# Side-chain replacements in a nanobody against a BLUF domain-containing protein

A tryptophan on a β-strand was the most distinctive residue of the site on the target, a BLUF domain-containing protein. The structures and binding outcomes described here were computed rather than measured, and these predictions would need experimental testing.

Target sequence: MHHIIYLSWTTGPFTDKELQQLLTCSRQRNTELAVTGILLYGNEQFLQVLEGEEEVVQGVYARIRRDARHCNVLTFANKAIGQRTFTDWAMAFQPVSSQQLEKVVGYLGAPNAPVNTAGLSYNDMHLFDLLRSFVLP

Starting nanobody: QVQLVESGGGLVQAGGSLRLSCAASGSTSSILGMGWYRQAPGKQRELVAAININGNTDYADSVKGRFTLSRDNAKNTVYLQMNSLKPEDTAVYYCNVAGKRPYWGQGTQVTVSS

Co-folded model of the target and the binder:
């Protein structure tokens, strides 16, 4: 099991129609490839977690990085993990405020933390607790 | 408001080396990543190398093992060491800084002659 976490900046604001089309295509692809994760959108930025088999997730990410609808695609995690976090979601989606995104990014900025046996740092566990709170009431 | 100063670039024979640098100044406390993109004539702009504030570095597959990105955090400066240069590396190289918004340098020409 492998995950990738990245942050990117969109080349312009997405309309609701454009977001819906992106989600529909991504969910179909992810279901076929056994990829799970979450996508946040706000302040003309994406933050995404992708989970799946390593070669599959790397291939999906390579396509995402070539997408001209965003730039500055920064990888914050690309590593083995013990298990999925978003097991039931081909792509969970949450629109976020700038303040919510700053909190999420704050956990991405923690350097060199030790990881547990599942490959998660202390900050990773806080990050995923926060991310789950966006999709679970 | 981030200002970028790019240096390096130029003409080099195949197999040669060049080193690019990009220094960021101004509102640098919000910088999350720095690196380079390149654009060859008739092609889309592509990532070459990027480093985030956590030190995670990404490389395009076409440059892995030949290019090395390094960062001087005290100066908010990144360096791209380009070794074993090939004619297909010929492009305009753009410094890129991810802060509160994307910031782009004006670009520097790298030309690799056979």

Numbering ran sequentially along each chain, without an antibody scheme. Initially, binder Leu32, Ala98 and Pro102 lay against that tryptophan, Trp9, and binder Asn96 hydrogen-bonded to target Asn72. The binder's CDR2 met the target strand at Thr75 and Phe76. Each candidate was made from, and compared with, the best design so far, termed the reference.

## A98V

A98V, in CDR3, ranked worse. Alanine had rested on target Trp9 and Asn72, whereas valine yielded no reliable pose, perhaps because branching near the backbone fitted poorly.

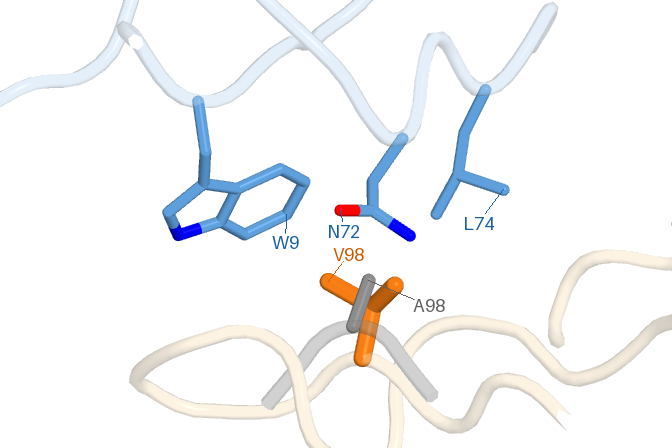
A98V beside target Trp9, Asn72 and Leu74, with the old side chain gray, the new orange and the target blue. These views use one predicted model apiece and draw its polar contacts as dashes; the description keeps to bonds found in a majority of the models.

## L32R, D58S and N96L

Together, L32R, D58S and N96L scored far below the reference, and the complex became uncertain. Possible causes included placing charge against target Trp9 and Val105 and removing binder Asp58's salt bridge to target Arg65.

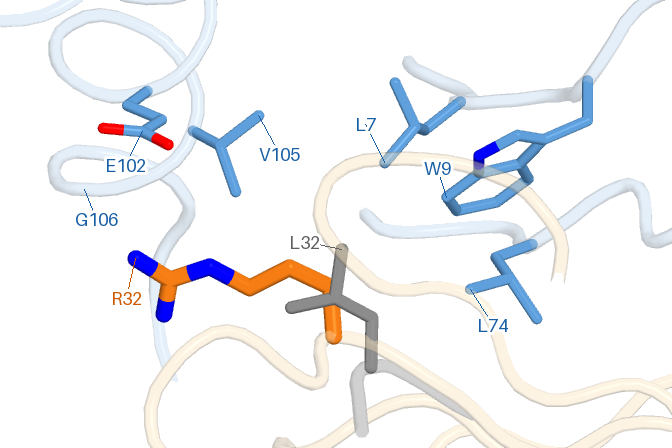
L32R near target Trp9, Glu102 and Val105.

## N52L, D58A and N96Q

Combining N52L, D58A and N96Q brought a large predicted loss. All three original residues had made hydrogen bonds, to target Thr75 or Asn72, but no dependable pose remained to show which mattered.

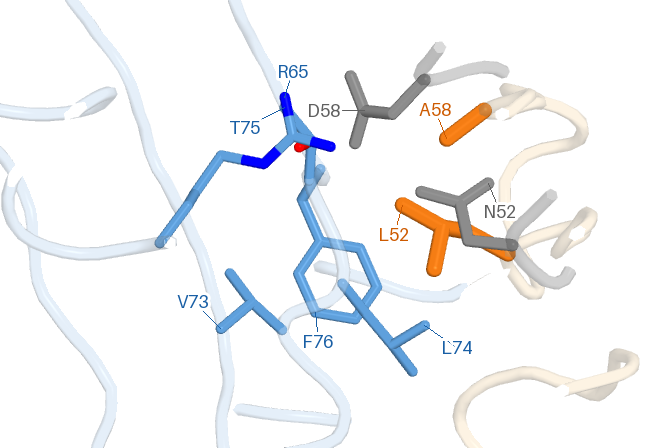
N52L and D58A near target Arg65, Thr75 and Phe76.

## N56T

N56T ranked better and became the reference. This CDR2 asparagine had hydrogen-bonded to the backbone of target Phe76, while threonine only grazed Thr75 and Phe76. Binder Tyr37 also lost a hydrogen bond, so the contacts did not explain the gain.

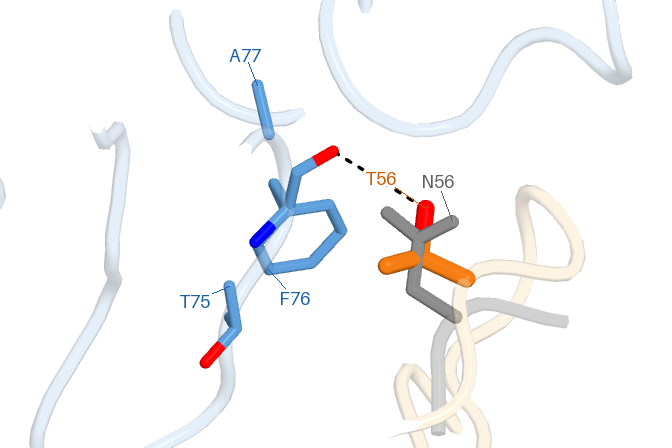
N56T beside target Thr75, Phe76 and Ala77.

## T56L, N96G and P102Y

With T56L, N96G and P102Y, the candidate scored about level and was set aside. Leucine met target Thr75, glycine gave up the hydrogen bond to Asn72, and tyrosine kept Trp9 while exchanging Cys71 for Asn72. These effects may have cancelled.

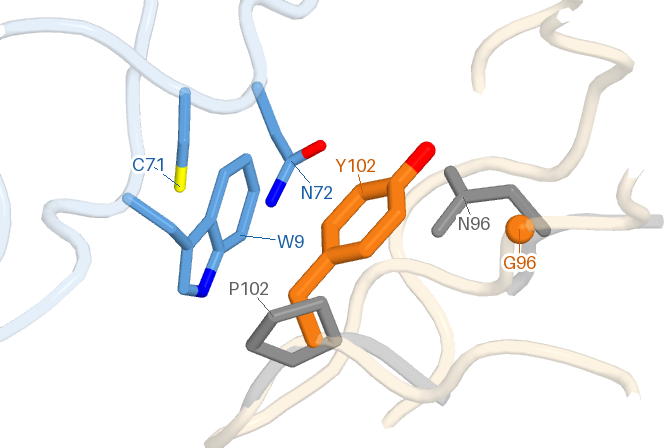
P102Y and N96G near target Trp9, Cys71 and Asn72.

## T57I, A98F and G99A

T57I, A98F and G99A left the ranking essentially unchanged, and the reference stood. Phenylalanine reached beyond target Trp9 to Leu7, Ser8, Asn72 and Leu74, although binder Leu32 lost Trp9 and binder position 57 still made no steady contact. Broader packing thus did not guarantee a gain.

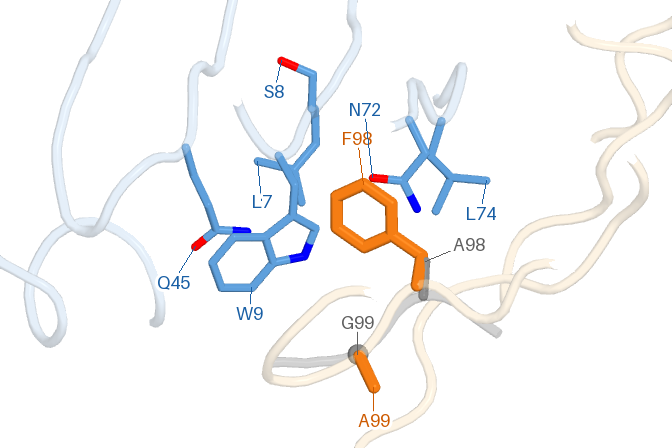
A98F and G99A near target Leu7, Trp9 and Leu74.

## L32F, Y59T and P102E

The candidate carrying L32F, Y59T and P102E came out far behind in the prediction and could not be placed reliably. Binder Leu32 and Pro102 had both touched target Trp9, where extra bulk or charge may have been unwelcome.

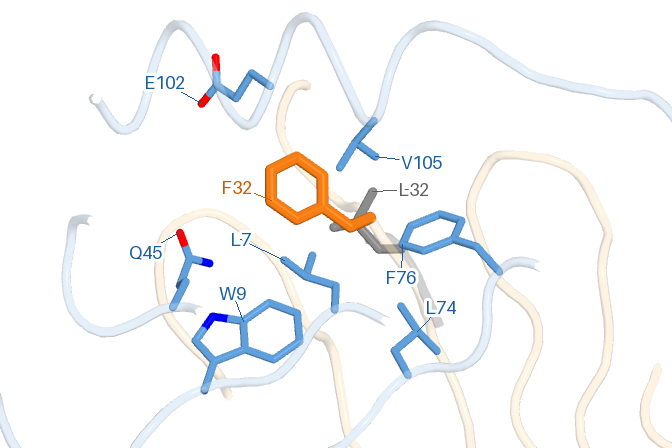
L32F near target Trp9, Leu74 and Val105.

## T57I, A98F and P102A

T57I, A98F and P102A scored below the reference. Phenylalanine again packed broadly, but alanine only brushed target Trp9 and Cys71, where proline had rested. Losing the proline ring was a plausible cause, though not an isolated one.

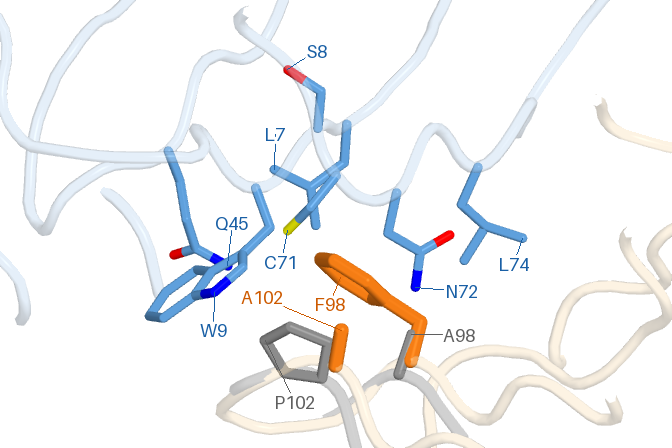
A98F and P102A near target Trp9, Cys71 and Leu74.

## T56D, A98F and G99A

T56D, A98F and G99A came out ahead in the prediction, and all were carried forward. Binder Phe98 spread over target Leu7, Ser8, Trp9, Asn72 and Leu74, a partly hydrophobic surface suited to an aromatic ring. Binder Ala99 retained the backbone hydrogen bond to Trp9, and binder Trp104 gained target Cys71.

The earlier level candidate with A98F and G99A differed only at binder positions 56 and 57. Asp56 scarcely touched target Phe76, so direct contacts left the difference unexplained.

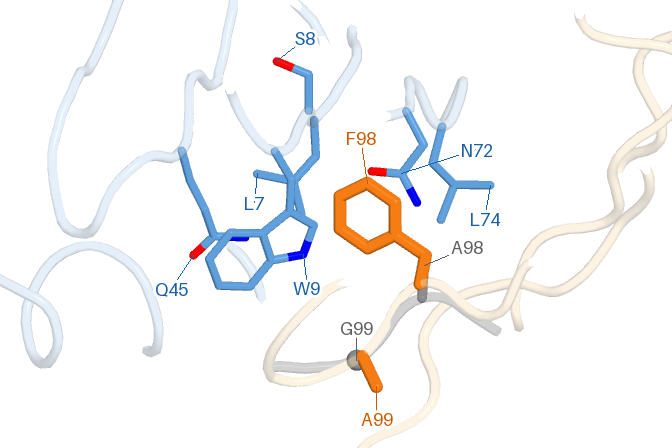
A98F and G99A beside target Ser8, Trp9 and Asn72.

## L32Y, G33K and D58E

L32Y, G33K and D58E ranked far worse than the new reference, leaving no trustworthy pose. The larger CDR1 residues may have crowded target Val105 and Leu74, or the longer glutamate may have fitted target Arg65 and Thr75 poorly.

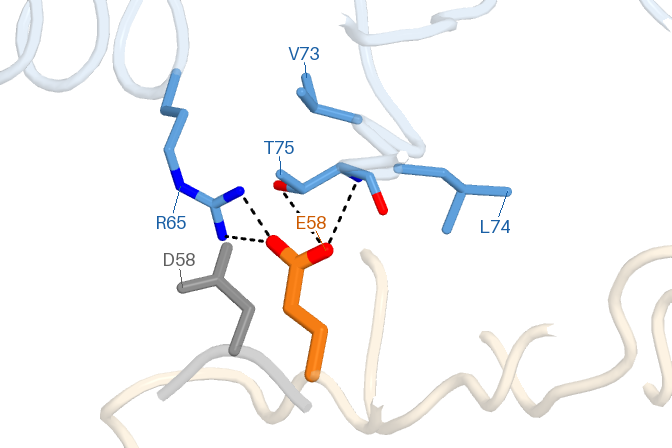
D58E near target Arg65 and Thr75.

## N96H

N96H alone produced a large predicted loss. Like asparagine, histidine lay against target Asn72 and hydrogen-bonded to it, so the contacts offered no explanation.

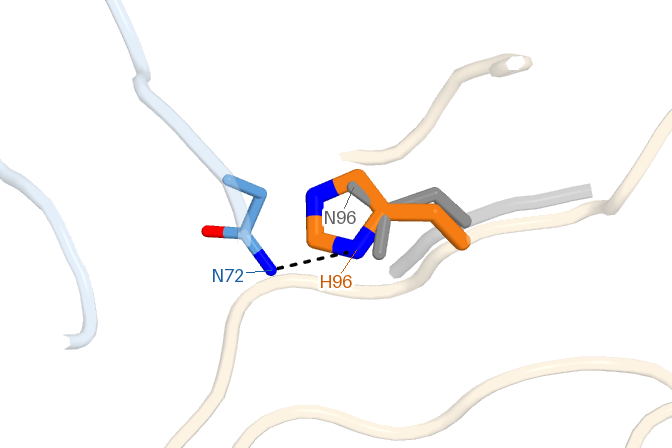
N96H beside target Asn72.

## I53Q

I53Q roughly tied with the reference and was not kept. Isoleucine had rested on target Gly109, which glutamine merely skimmed, suggesting that this loop contact contributed little.

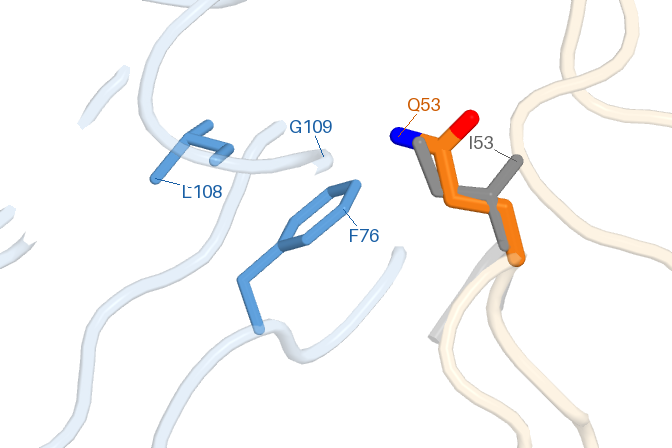
I53Q near target Phe76, Leu108 and Gly109.

## I53V, N96S and F98N

The replacements I53V, N96S and F98N scored far below the reference. Valine kept target Gly109, and serine still bonded to Asn72. Asparagine, however, lost target Leu7, Ser8 and Leu74, and binder Ala99 lost its bond to Trp9. Asparagine's new hydrogen bond to Asn72 apparently did not compensate.

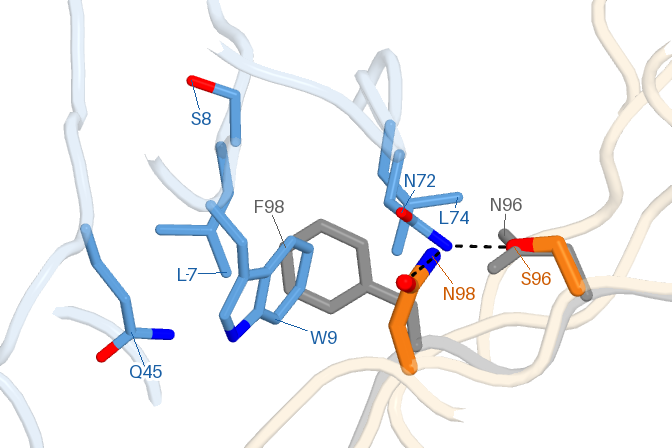
F98N and N96S near target Leu7, Trp9 and Asn72.

## A99W

A99W ranked worse. The backbone hydrogen bond to target Trp9 disappeared and binder Arg101 came to rest on that residue, suggesting that the bulky side chain had rearranged CDR3.

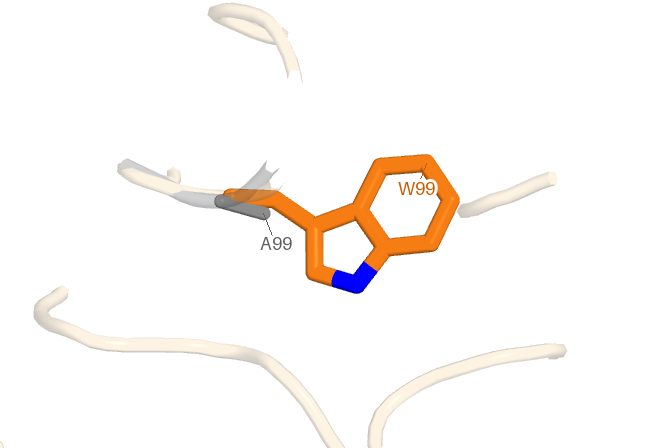
A99W, with no target residue near enough to draw.

## N52H

With N52H, the candidate fell far behind in the prediction, and its placement was uncertain. Asparagine had lain on target Leu74 and Phe76 while bonding to the Thr75 backbone, a geometry that a ring perhaps could not reproduce.

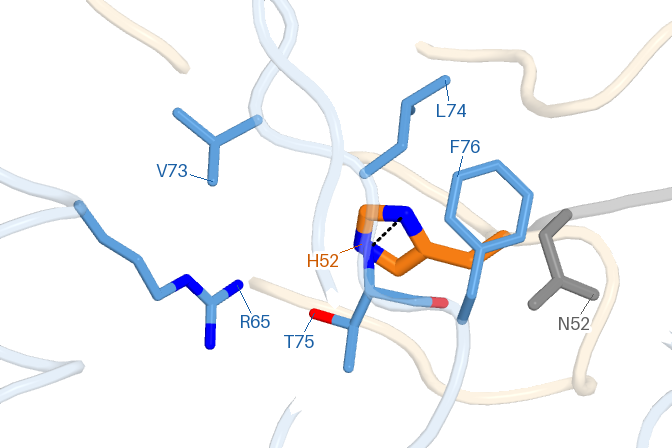
N52H near target Leu74, Thr75 and Phe76.

## F98L

F98L ranked far worse. Leucine retained target Trp9, Asn72 and Leu74 but missed Leu7 and Ser8, and binder Tyr37, Asn96 and Pro102 each lost some packing. Hydrophobicity without the ring's reach appeared insufficient.

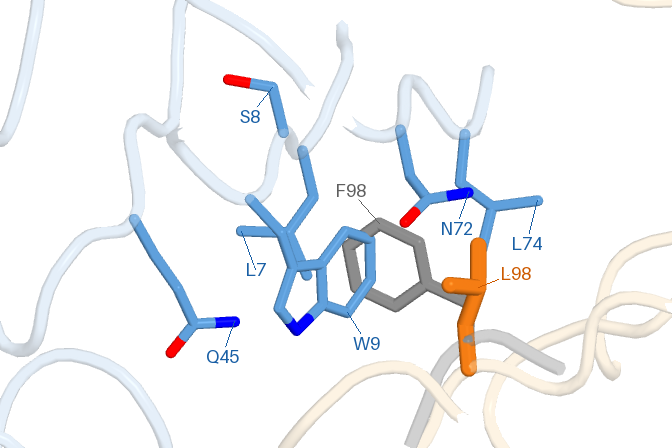
F98L near target Leu7, Ser8 and Trp9.

## F98I

F98I gave a large predicted loss, with no credible pose. Isoleucine, like valine earlier, branches at the β-carbon and probably could not cover the surface around target Trp9 as a flat ring did.

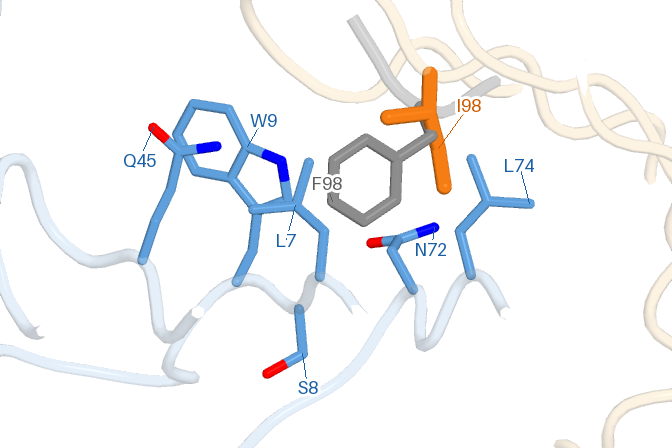
F98I near target Trp9, Asn72 and Leu74.

## N52L

N52L scored far below the reference. Leucine kept the packing on target Leu74 and Phe76 but could not hydrogen-bond to the Thr75 backbone. The nanobody shifted, and binder Asn54 and Ala99 also lost hydrogen bonds, suggesting that the amide had helped align the interface.

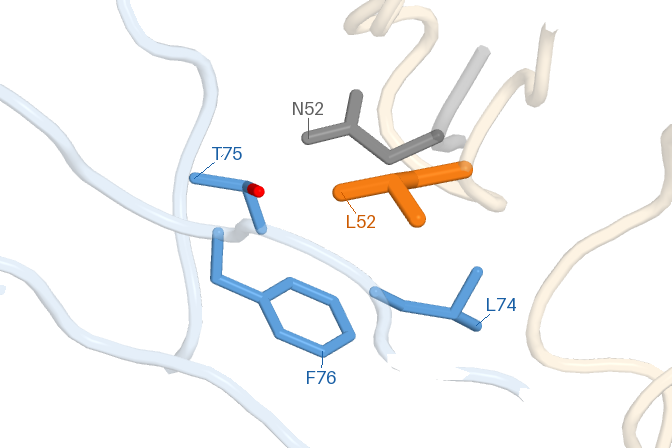
N52L beside target Leu74, Thr75 and Phe76.

## The final design and what the predictions favored

The best design carried N56D, A98F and G99A relative to the starting nanobody and ranked far better than it.

Final nanobody: QVQLVESGGGLVQAGGSLRLSCAASGSTSSILGMGWYRQAPGKQRELVAAININGDTDYADSVKGRFTLSRDNAKNTVYLQMNSLKPEDTAVYYCNVFAKRPYWGQGTQVTVSS

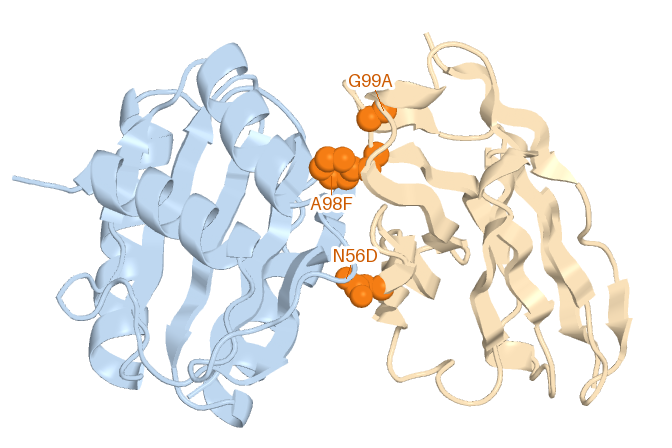
The final complex, with the target pale blue, the binder pale orange and the side chains from N56D, A98F and G99A as orange spheres.

The predictions favored a CDR3 fitted closely around target Trp9. Binder position 98 suited phenylalanine far better than leucine or isoleucine, although its gain over alanine appeared only in combination. Beside it, they favored a small residue at 99 that preserved the backbone hydrogen bond, asparagine at 96 facing target Asn72, and probably proline at 102.

In CDR2, they favored asparagine at 52, bonded to the target Thr75 backbone. Aspartate at 58, paired with target Arg65, also seemed preferable, though it was replaced only alongside other residues. Binder positions 53 and 56 were more tolerant. The changes to avoid were aliphatic branching at 98, tryptophan at 99, histidine at 52 or 96, leucine at 52 and, less certainly, added bulk or charge at 32.